Fitting an antibody to the bacterial adapter ClpS

How do you cover a protein surface where aromatic rings sit right beside polar groups and charges? The rings invite close packing, but each polar group that gives up its water needs a partner in return. That is the problem posed by this largely helical site on our target, ClpS, the bacterial ATP-dependent Clp protease adapter protein. Every structure and outcome here is computed, with a model scoring the interface, and none is measured.

The target sequence is: MIVAESTPRQKQSPQTAAQTQPAEAWRVVVLNDPVNRMSYVVMVLRRVFGFDEPRARQHMLQVHEQGRSIVWTGTREQAEAHLFSLHQWHLTAIIQADETS

The starting antibody Fv is: VH: EVQLLESGGGVVQPGGSLRLSCAASGFSYKTMFSNWVRQAPGRGLEWVSAIAKVGSFAYYADSVKGRFTISRDNSKNTLYLQMNSLRAEDTAVYYCAKRAFEKDEEFYARALAYWGQGTLVTVSS VL: DIVMTQSPLSLPVTPGEPASISCRSSQSLRTPGGNMILDWYLQKPGQSPQLLIYLASNTASGVPDRFSGSGSGTDFTLKISRVEAEDVGVYYCMQIFRAPITFGQGTRLEIK

Co-folded model of the target and the binder:
């Protein structure tokens, strides 16, 4: 069972020099789900993230072929909002702190 | 057709506990994100909790965090709300509500299309 | 938290006349994909809430044509072109853009 936090946590913010010392990054990860069709996954990614069709399809194929795809990276607060959105669309998704796999 | 039926409401003293159930009937395998919404007598709607398809990932309103636990048994197609340390302000009709996804429509929204009839929880001394 | 503010809170209407209900959010409800994650619900006396409008402007199945929604960003409007007796109840706007999910205070529509 995948466990993820449901509330935002305060993190160091890159409000002034983001490119030189970025805050802790959080990944939004879509996981493979036997119920959702490929075309549905593409549609959701376009609506939630504004991806064009080729980019959404690339992520969908990663989910299908590799079991997961990192679809967004950024602040924890923003990752939480994206996760909520993906869950509303019934995708299986988690967030993770940006770490080496 | 999807139908939602809440149960488990009743009268309880402050500090007490109750577990609410929401049984779904019809085919709802595609609508996994599920919500509890409550309405105190004569008051507006207040969202309480939600649970995502991954059953360990849950959301709570600040007013109930740490006291209420949402859970789901997918094999029974049943949603639960365990309510502990109940307070007078928790008195309300509790609804379960779900987004339904009946077909592959790209424009299906997050909206709560299905609501149960509600179950009354009264917390009084 | 995103605060949802409705106006008016009480709306007496003569049958056959139009009605308009405003909803404002404290933050934009627009996704990067362009959707407005704002819904409208009606709770008729003694009933559970029912969905009227989703994504700010789309009427739900079975909802009469006299209901329409509009708006973007932070400002949204529900309109009833000709109020009928069965429209009596409390109207709520709701955002499901981010947790916690929040509702407006409700607008009670009454026949005067």

Antibody residues carry H: for the heavy chain or L: for the light, numbered sequentially along each chain, and target residues have no prefix. At the outset, H:Phe33, H:Tyr59 and the third light-chain loop gather around Phe84, while other heavy-chain residues reach His87, Gln88, Trp89 and His90. Each step mutates the best design so far, the parent sequence, and is compared with it.

Step 1 puts glutamate in place of H:Tyr59, and the result is a poorer predicted binder. This tyrosine, in the second heavy-chain loop, rests against Phe84 and hydrogen bonds to His87. Glutamate removes the ring and brings a charge toward a hydrophobic neighbour, a likely cost, although the model cannot place the variant reliably enough to show its contacts. We keep the tyrosine.

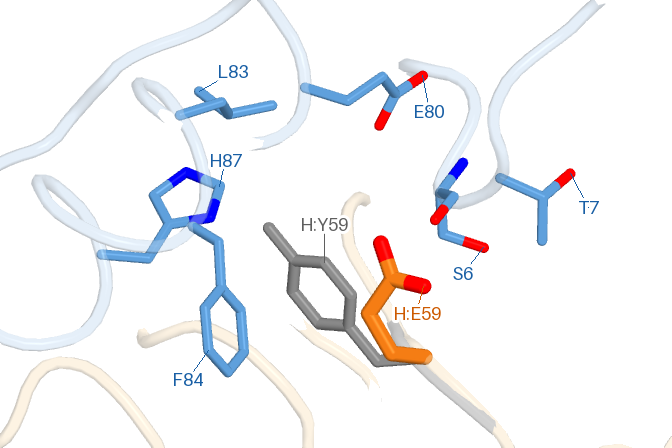
Glutamate in place of H:Tyr59 near Phe84 and His87, laid onto the parent's pose, with the old side chain gray, the new one orange and target residues blue. These views use one predicted model apiece and draw its polar contacts as dashes; the text goes by what most predictions agree on, which may be fewer bonds.

In step 2, serine in place of H:Lys53 ranks about the same. The lysine, in that same loop, forms a salt bridge with Asp33 and leans on His90, whereas serine only grazes His90. Elsewhere L:Arg98 finds Ala81, H:Arg99 leaves Trp89, and L:Thr31 loses its hydrogen bond to the Arg47 backbone. The salt bridge seems dispensable here, perhaps because water competes for both charges. The parent sequence is unchanged.

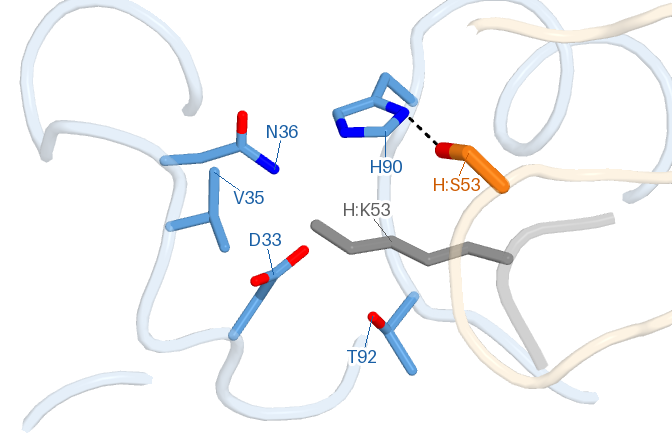
Serine in place of H:Lys53, with the target's Asp33 and His90.

Step 3 tries isoleucine in place of H:Glu106, and the score shows no real difference. In the third heavy-chain loop, the glutamate has no lasting contact with the target, while isoleucine settles against Met43, a natural hydrophobic pairing. H:Arg99 trades Trp89 for Gln88, H:Phe101 reaches His90, and L:Asn35 meets Arg47. The added contacts bring no net gain, and the mutation is set aside.

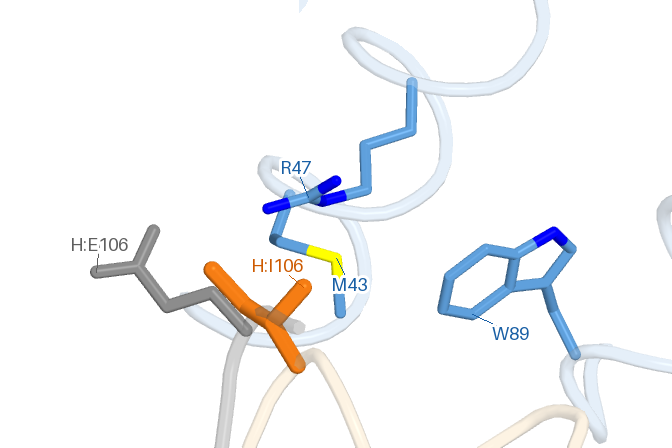
Isoleucine in place of H:Glu106, with Met43, Arg47 and Trp89.

With asparagine in place of H:Arg110, step 4 gives a better predicted binder. This arginine, also in the third heavy-chain loop, hydrogen bonds to Ser85 and lies against Ser85, Gln88 and Trp89. Asparagine merely brushes the latter two. Meanwhile H:Phe101 gains His90 and L:Arg98 gains Ala81, though H:Arg99 loses Trp89. The contacts alone do not explain the gain, but a small neutral side chain may be easier to accommodate here than a long charged one. This becomes the parent sequence.

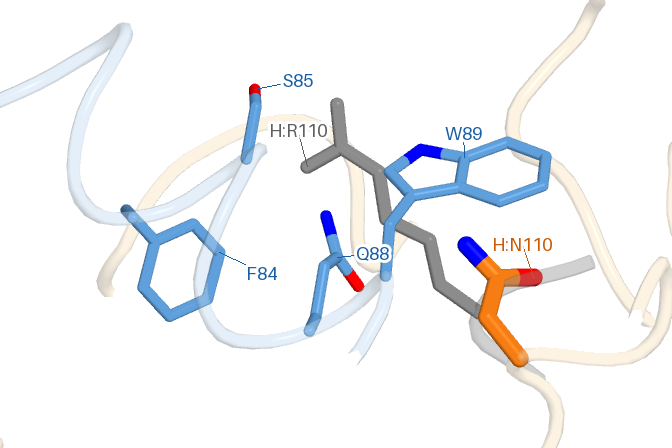
Asparagine in place of H:Arg110, with Ser85, Gln88 and Trp89.

Step 5, asparagine in place of H:Phe33, comes out level with the parent. The phenylalanine, in the first heavy-chain loop, fits against Phe84, His87 and Gln88. Asparagine keeps only Gln88 of these, but hydrogen bonds to it and to His90, and its backbone also bonds to His90. The backbone of L:Ile96 loses its hydrogen bond to Gln88. Polar bonding apparently makes up for the lost aromatic packing without surpassing it, so phenylalanine stays.

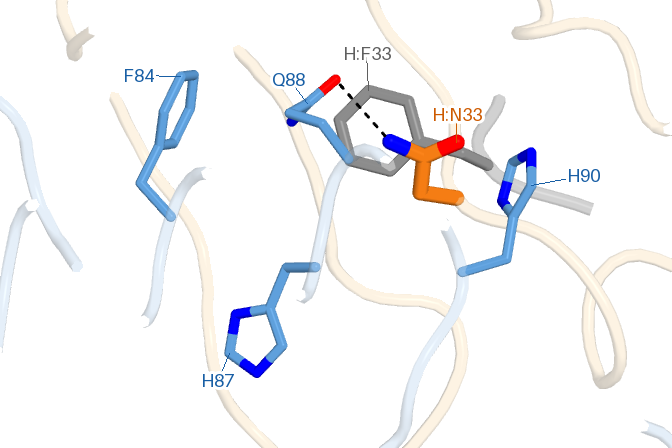
Asparagine in place of H:Phe33, with Phe84, His87, Gln88 and His90.

Step 6 combines phenylalanine in place of H:Tyr59 with isoleucine in place of L:Thr31, and it ranks far worse. Both mutations remove a hydroxyl. The tyrosine hydrogen bonds to His87, and the threonine, in the first light-chain loop, to the backbone of Arg47. Neither new side chain can make such a bond. No dependable pose emerges, and this pair alone cannot tell us how to divide the loss. Neither is kept.

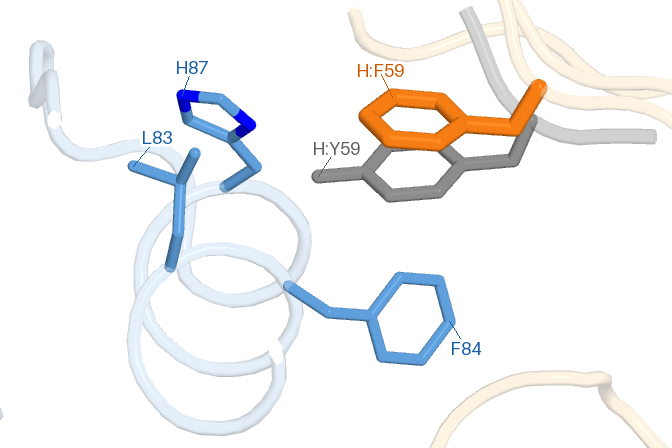
Phenylalanine in place of H:Tyr59, laid onto the parent's pose near Leu83, Phe84 and His87.

Step 7 brings proline in place of H:Phe57 and valine in place of L:Ala99, a pair that is far inferior by the score. In the parent, the phenylalanine covers Leu83, His87 and Ile94, and the alanine tucks against Phe84. Proline gives up a broad ring and constrains the second heavy-chain loop, while valine may crowd Phe84. With the binding geometry uncertain, either or both could be responsible, and both are dropped.

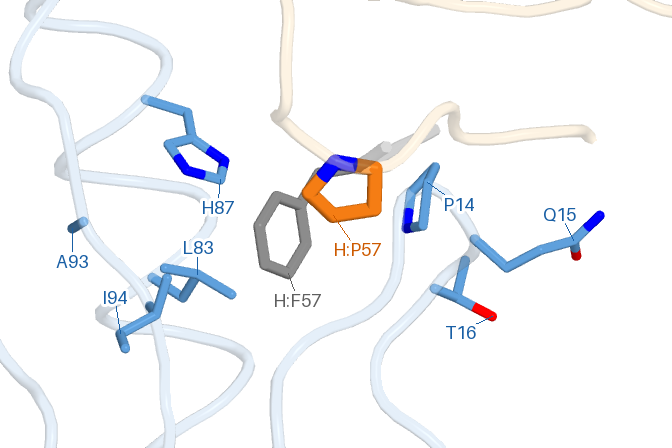
Proline in place of H:Phe57, with Leu83, His87 and Ile94.

Aspartate in place of H:Lys53, step 8, ranks worse. In the current parent, lysine pairs with Asp33, touches His90 and hydrogen bonds to the His90 backbone. Aspartate holds no persistent contact, and H:Phe101 also slips off His90. Since neutral serine was tolerated in the earlier parent, the likelier trouble is a negative charge facing Asp33. We stay with lysine.

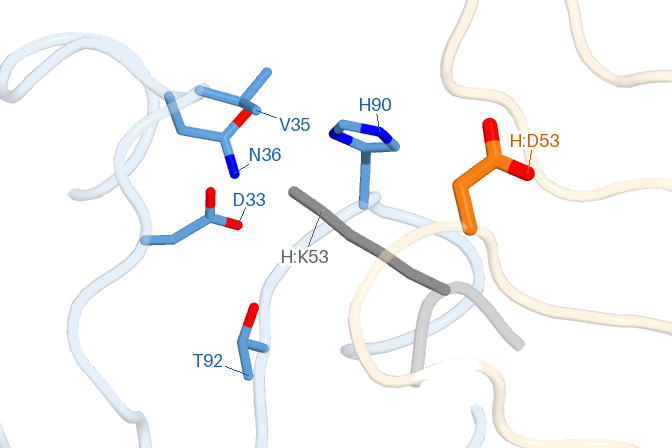
Aspartate in place of H:Lys53, with the target's Asp33 and His90.

For step 9 we have aspartate in place of both H:Tyr59 and H:Glu106, and a much poorer predicted binder. The glutamate only skims Met43, whereas the tyrosine engages Phe84 and His87. Given step 1, suspicion falls on the lost tyrosine, but the mutations are not separated and the model finds no trustworthy arrangement. The parent stands.

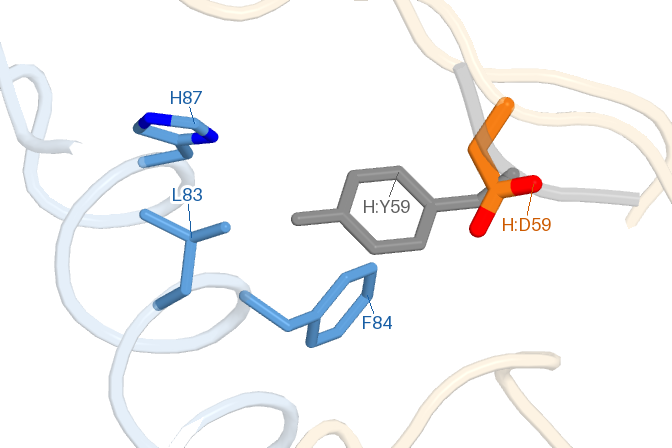
Aspartate in place of H:Tyr59, with Leu83, Phe84 and His87.

In step 10, glutamine in place of L:Arg98 is inferior by the score. The arginine, in the third light-chain loop, rests on Ala81, and so does glutamine, so the contacts do not account for the drop. Arginine's charge or length may matter in some less direct way. It is retained.

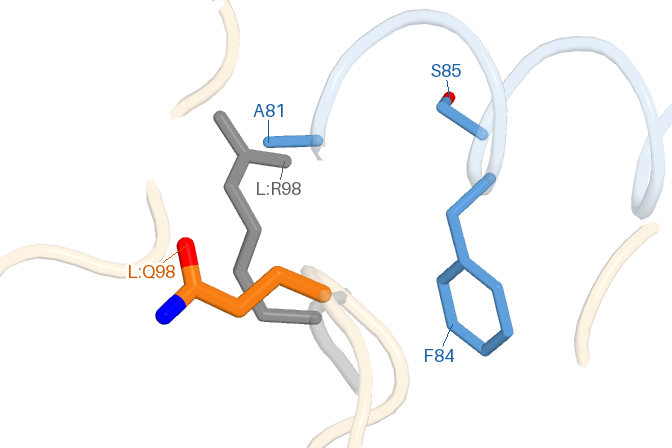
Glutamine in place of L:Arg98, with Ala81, Phe84 and Ser85.

Step 11 takes phenylalanine in place of H:Tyr59 on its own, and it ranks worse. A ring is still available for Phe84, but the hydroxyl for His87 is gone, and the complex is no longer placed with confidence. This suggests that the hydroxyl matters in itself. The fall is smaller than in step 6, hinting that isoleucine at L:31 added a cost there. Tyrosine remains.

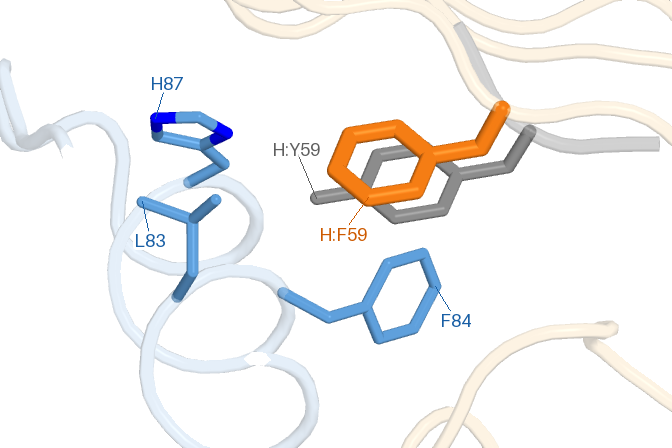
Phenylalanine in place of H:Tyr59, with Leu83, Phe84 and His87.

Histidine in place of L:Arg98 makes step 12 a far poorer predicted binder. The parent's contact with Ala81 gives way to a complex too uncertain to read. Histidine is shorter, stiffer and mostly uncharged, but so modest a contact does not explain so large a loss. We discard the mutation.

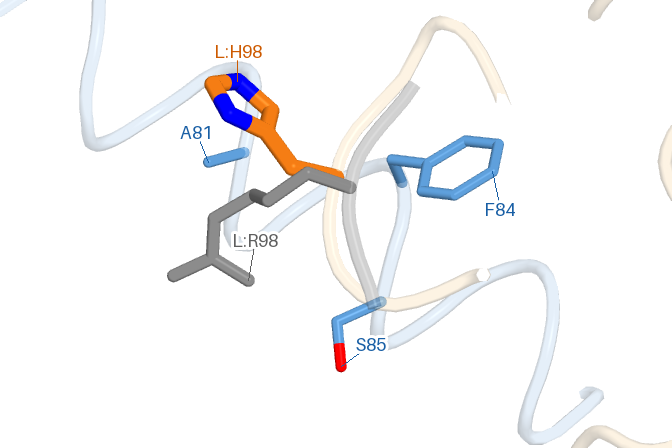
Histidine in place of L:Arg98, with Ala81, Phe84 and Ser85.

Step 13 sets arginine in place of H:Tyr59 and ranks far worse. Arginine can stack and donate hydrogen bonds, yet it yields no credible pose. Acidic, basic and purely aromatic replacements have now all fallen short, which suggests that Phe84 and His87 favor a neutral ring with a polar tip. The parent is unchanged.

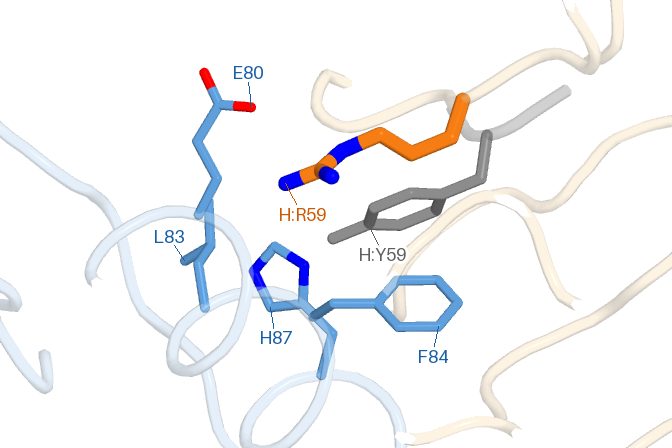
Arginine in place of H:Tyr59, with Glu80, Leu83, Phe84 and His87.

Step 14, with tryptophan in place of L:Arg98, is inferior by the score. Tryptophan still meets Ala81, but the antibody shifts on the target. H:Arg99 loses a hydrogen bond to the Gln88 backbone, and H:Phe101 loses His90. Bulk may drive this shift, though what all the replacements at L:98 share is the loss of a long, positive side chain. Arginine stays.

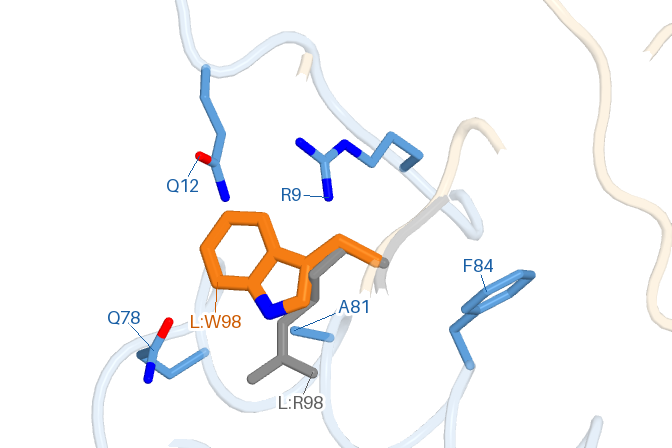
Tryptophan in place of L:Arg98 near Ala81 and Phe84, with the old binder laid onto the new pose.

Step 15 joins arginine in place of H:Lys53 with isoleucine in place of L:Asn35, and it ranks far better. Arginine preserves the salt bridge to Asp33, the packing on His90 and the bond to its backbone, and adds a hydrogen bond to the His90 side chain, plausibly thanks to its broad guanidinium group. In the first light-chain loop, asparagine touches and hydrogen bonds to Arg47. Isoleucine gives up that bond but nestles against both Arg47 and Trp89, a sensible setting for a hydrocarbon side chain. Neither mutation is tested alone, so the credit belongs to the pair, and both are carried forward.

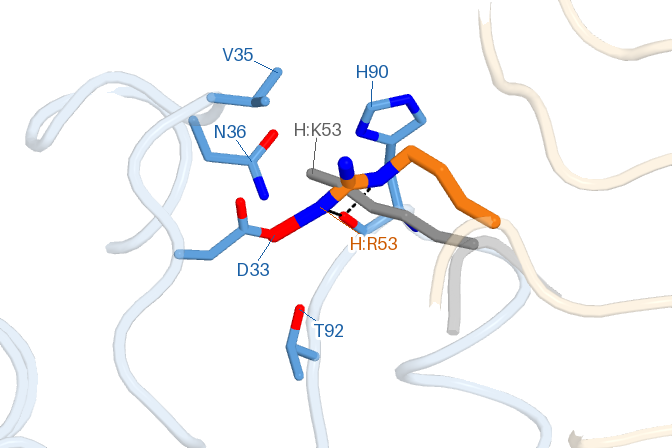
Arginine in place of H:Lys53 near Asp33 and His90, with the old binder laid onto the new pose.

That design is the best overall. It carries H:Asn110, H:Arg53 and L:Ile35, has a confidently modelled interface, and is a far better predicted binder than the starting antibody.

Its sequence is: VH: EVQLLESGGGVVQPGGSLRLSCAASGFSYKTMFSNWVRQAPGRGLEWVSAIARVGSFAYYADSVKGRFTISRDNSKNTLYLQMNSLRAEDTAVYYCAKRAFEKDEEFYANALAYWGQGTLVTVSS VL: DIVMTQSPLSLPVTPGEPASISCRSSQSLRTPGGIMILDWYLQKPGQSPQLLIYLASNTASGVPDRFSGSGSGTDFTLKISRVEAEDVGVYYCMQIFRAPITFGQGTRLEIK

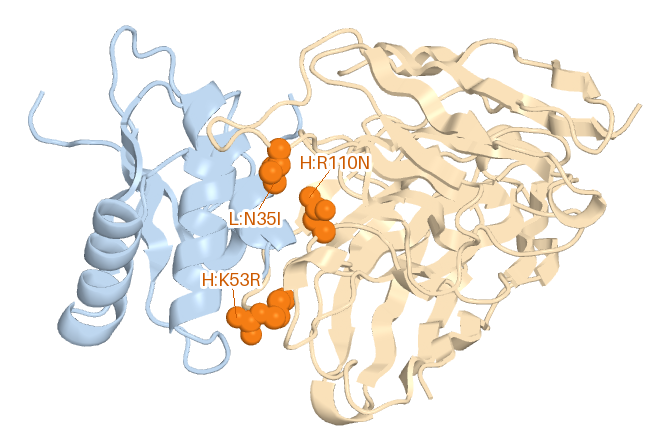
The final complex, with the target pale blue, the antibody pale orange and the side chains that differ from the start as orange spheres.

So what does this target want? The predictions favor an interface centred on the stretch from Phe84 to His90. Tyrosine at H:59 offers a ring to Phe84 and a hydroxyl to His87. H:Phe57 covers Leu83, His87 and Ile94, and L:Ile96, L:Ala99 and L:Ile101 surround Phe84, while H:33 accepts either phenylalanine or a hydrogen-bonding asparagine. Beside Gln88 and Trp89, H:110 does better with small, neutral asparagine than with arginine. Arginine at H:53, spanning Asp33 and His90, is favored together with isoleucine at L:35, against Arg47 and Trp89. Arginine is also preferred at L:98, for reasons that remain unclear.

The predictions argue against replacing H:Tyr59 or L:Arg98, and against an acid at H:53 facing Asp33. More tentatively, since they were changed only in pairs, they favor leaving H:Phe57, L:Ala99 and the hydroxyl of L:Thr31 alone.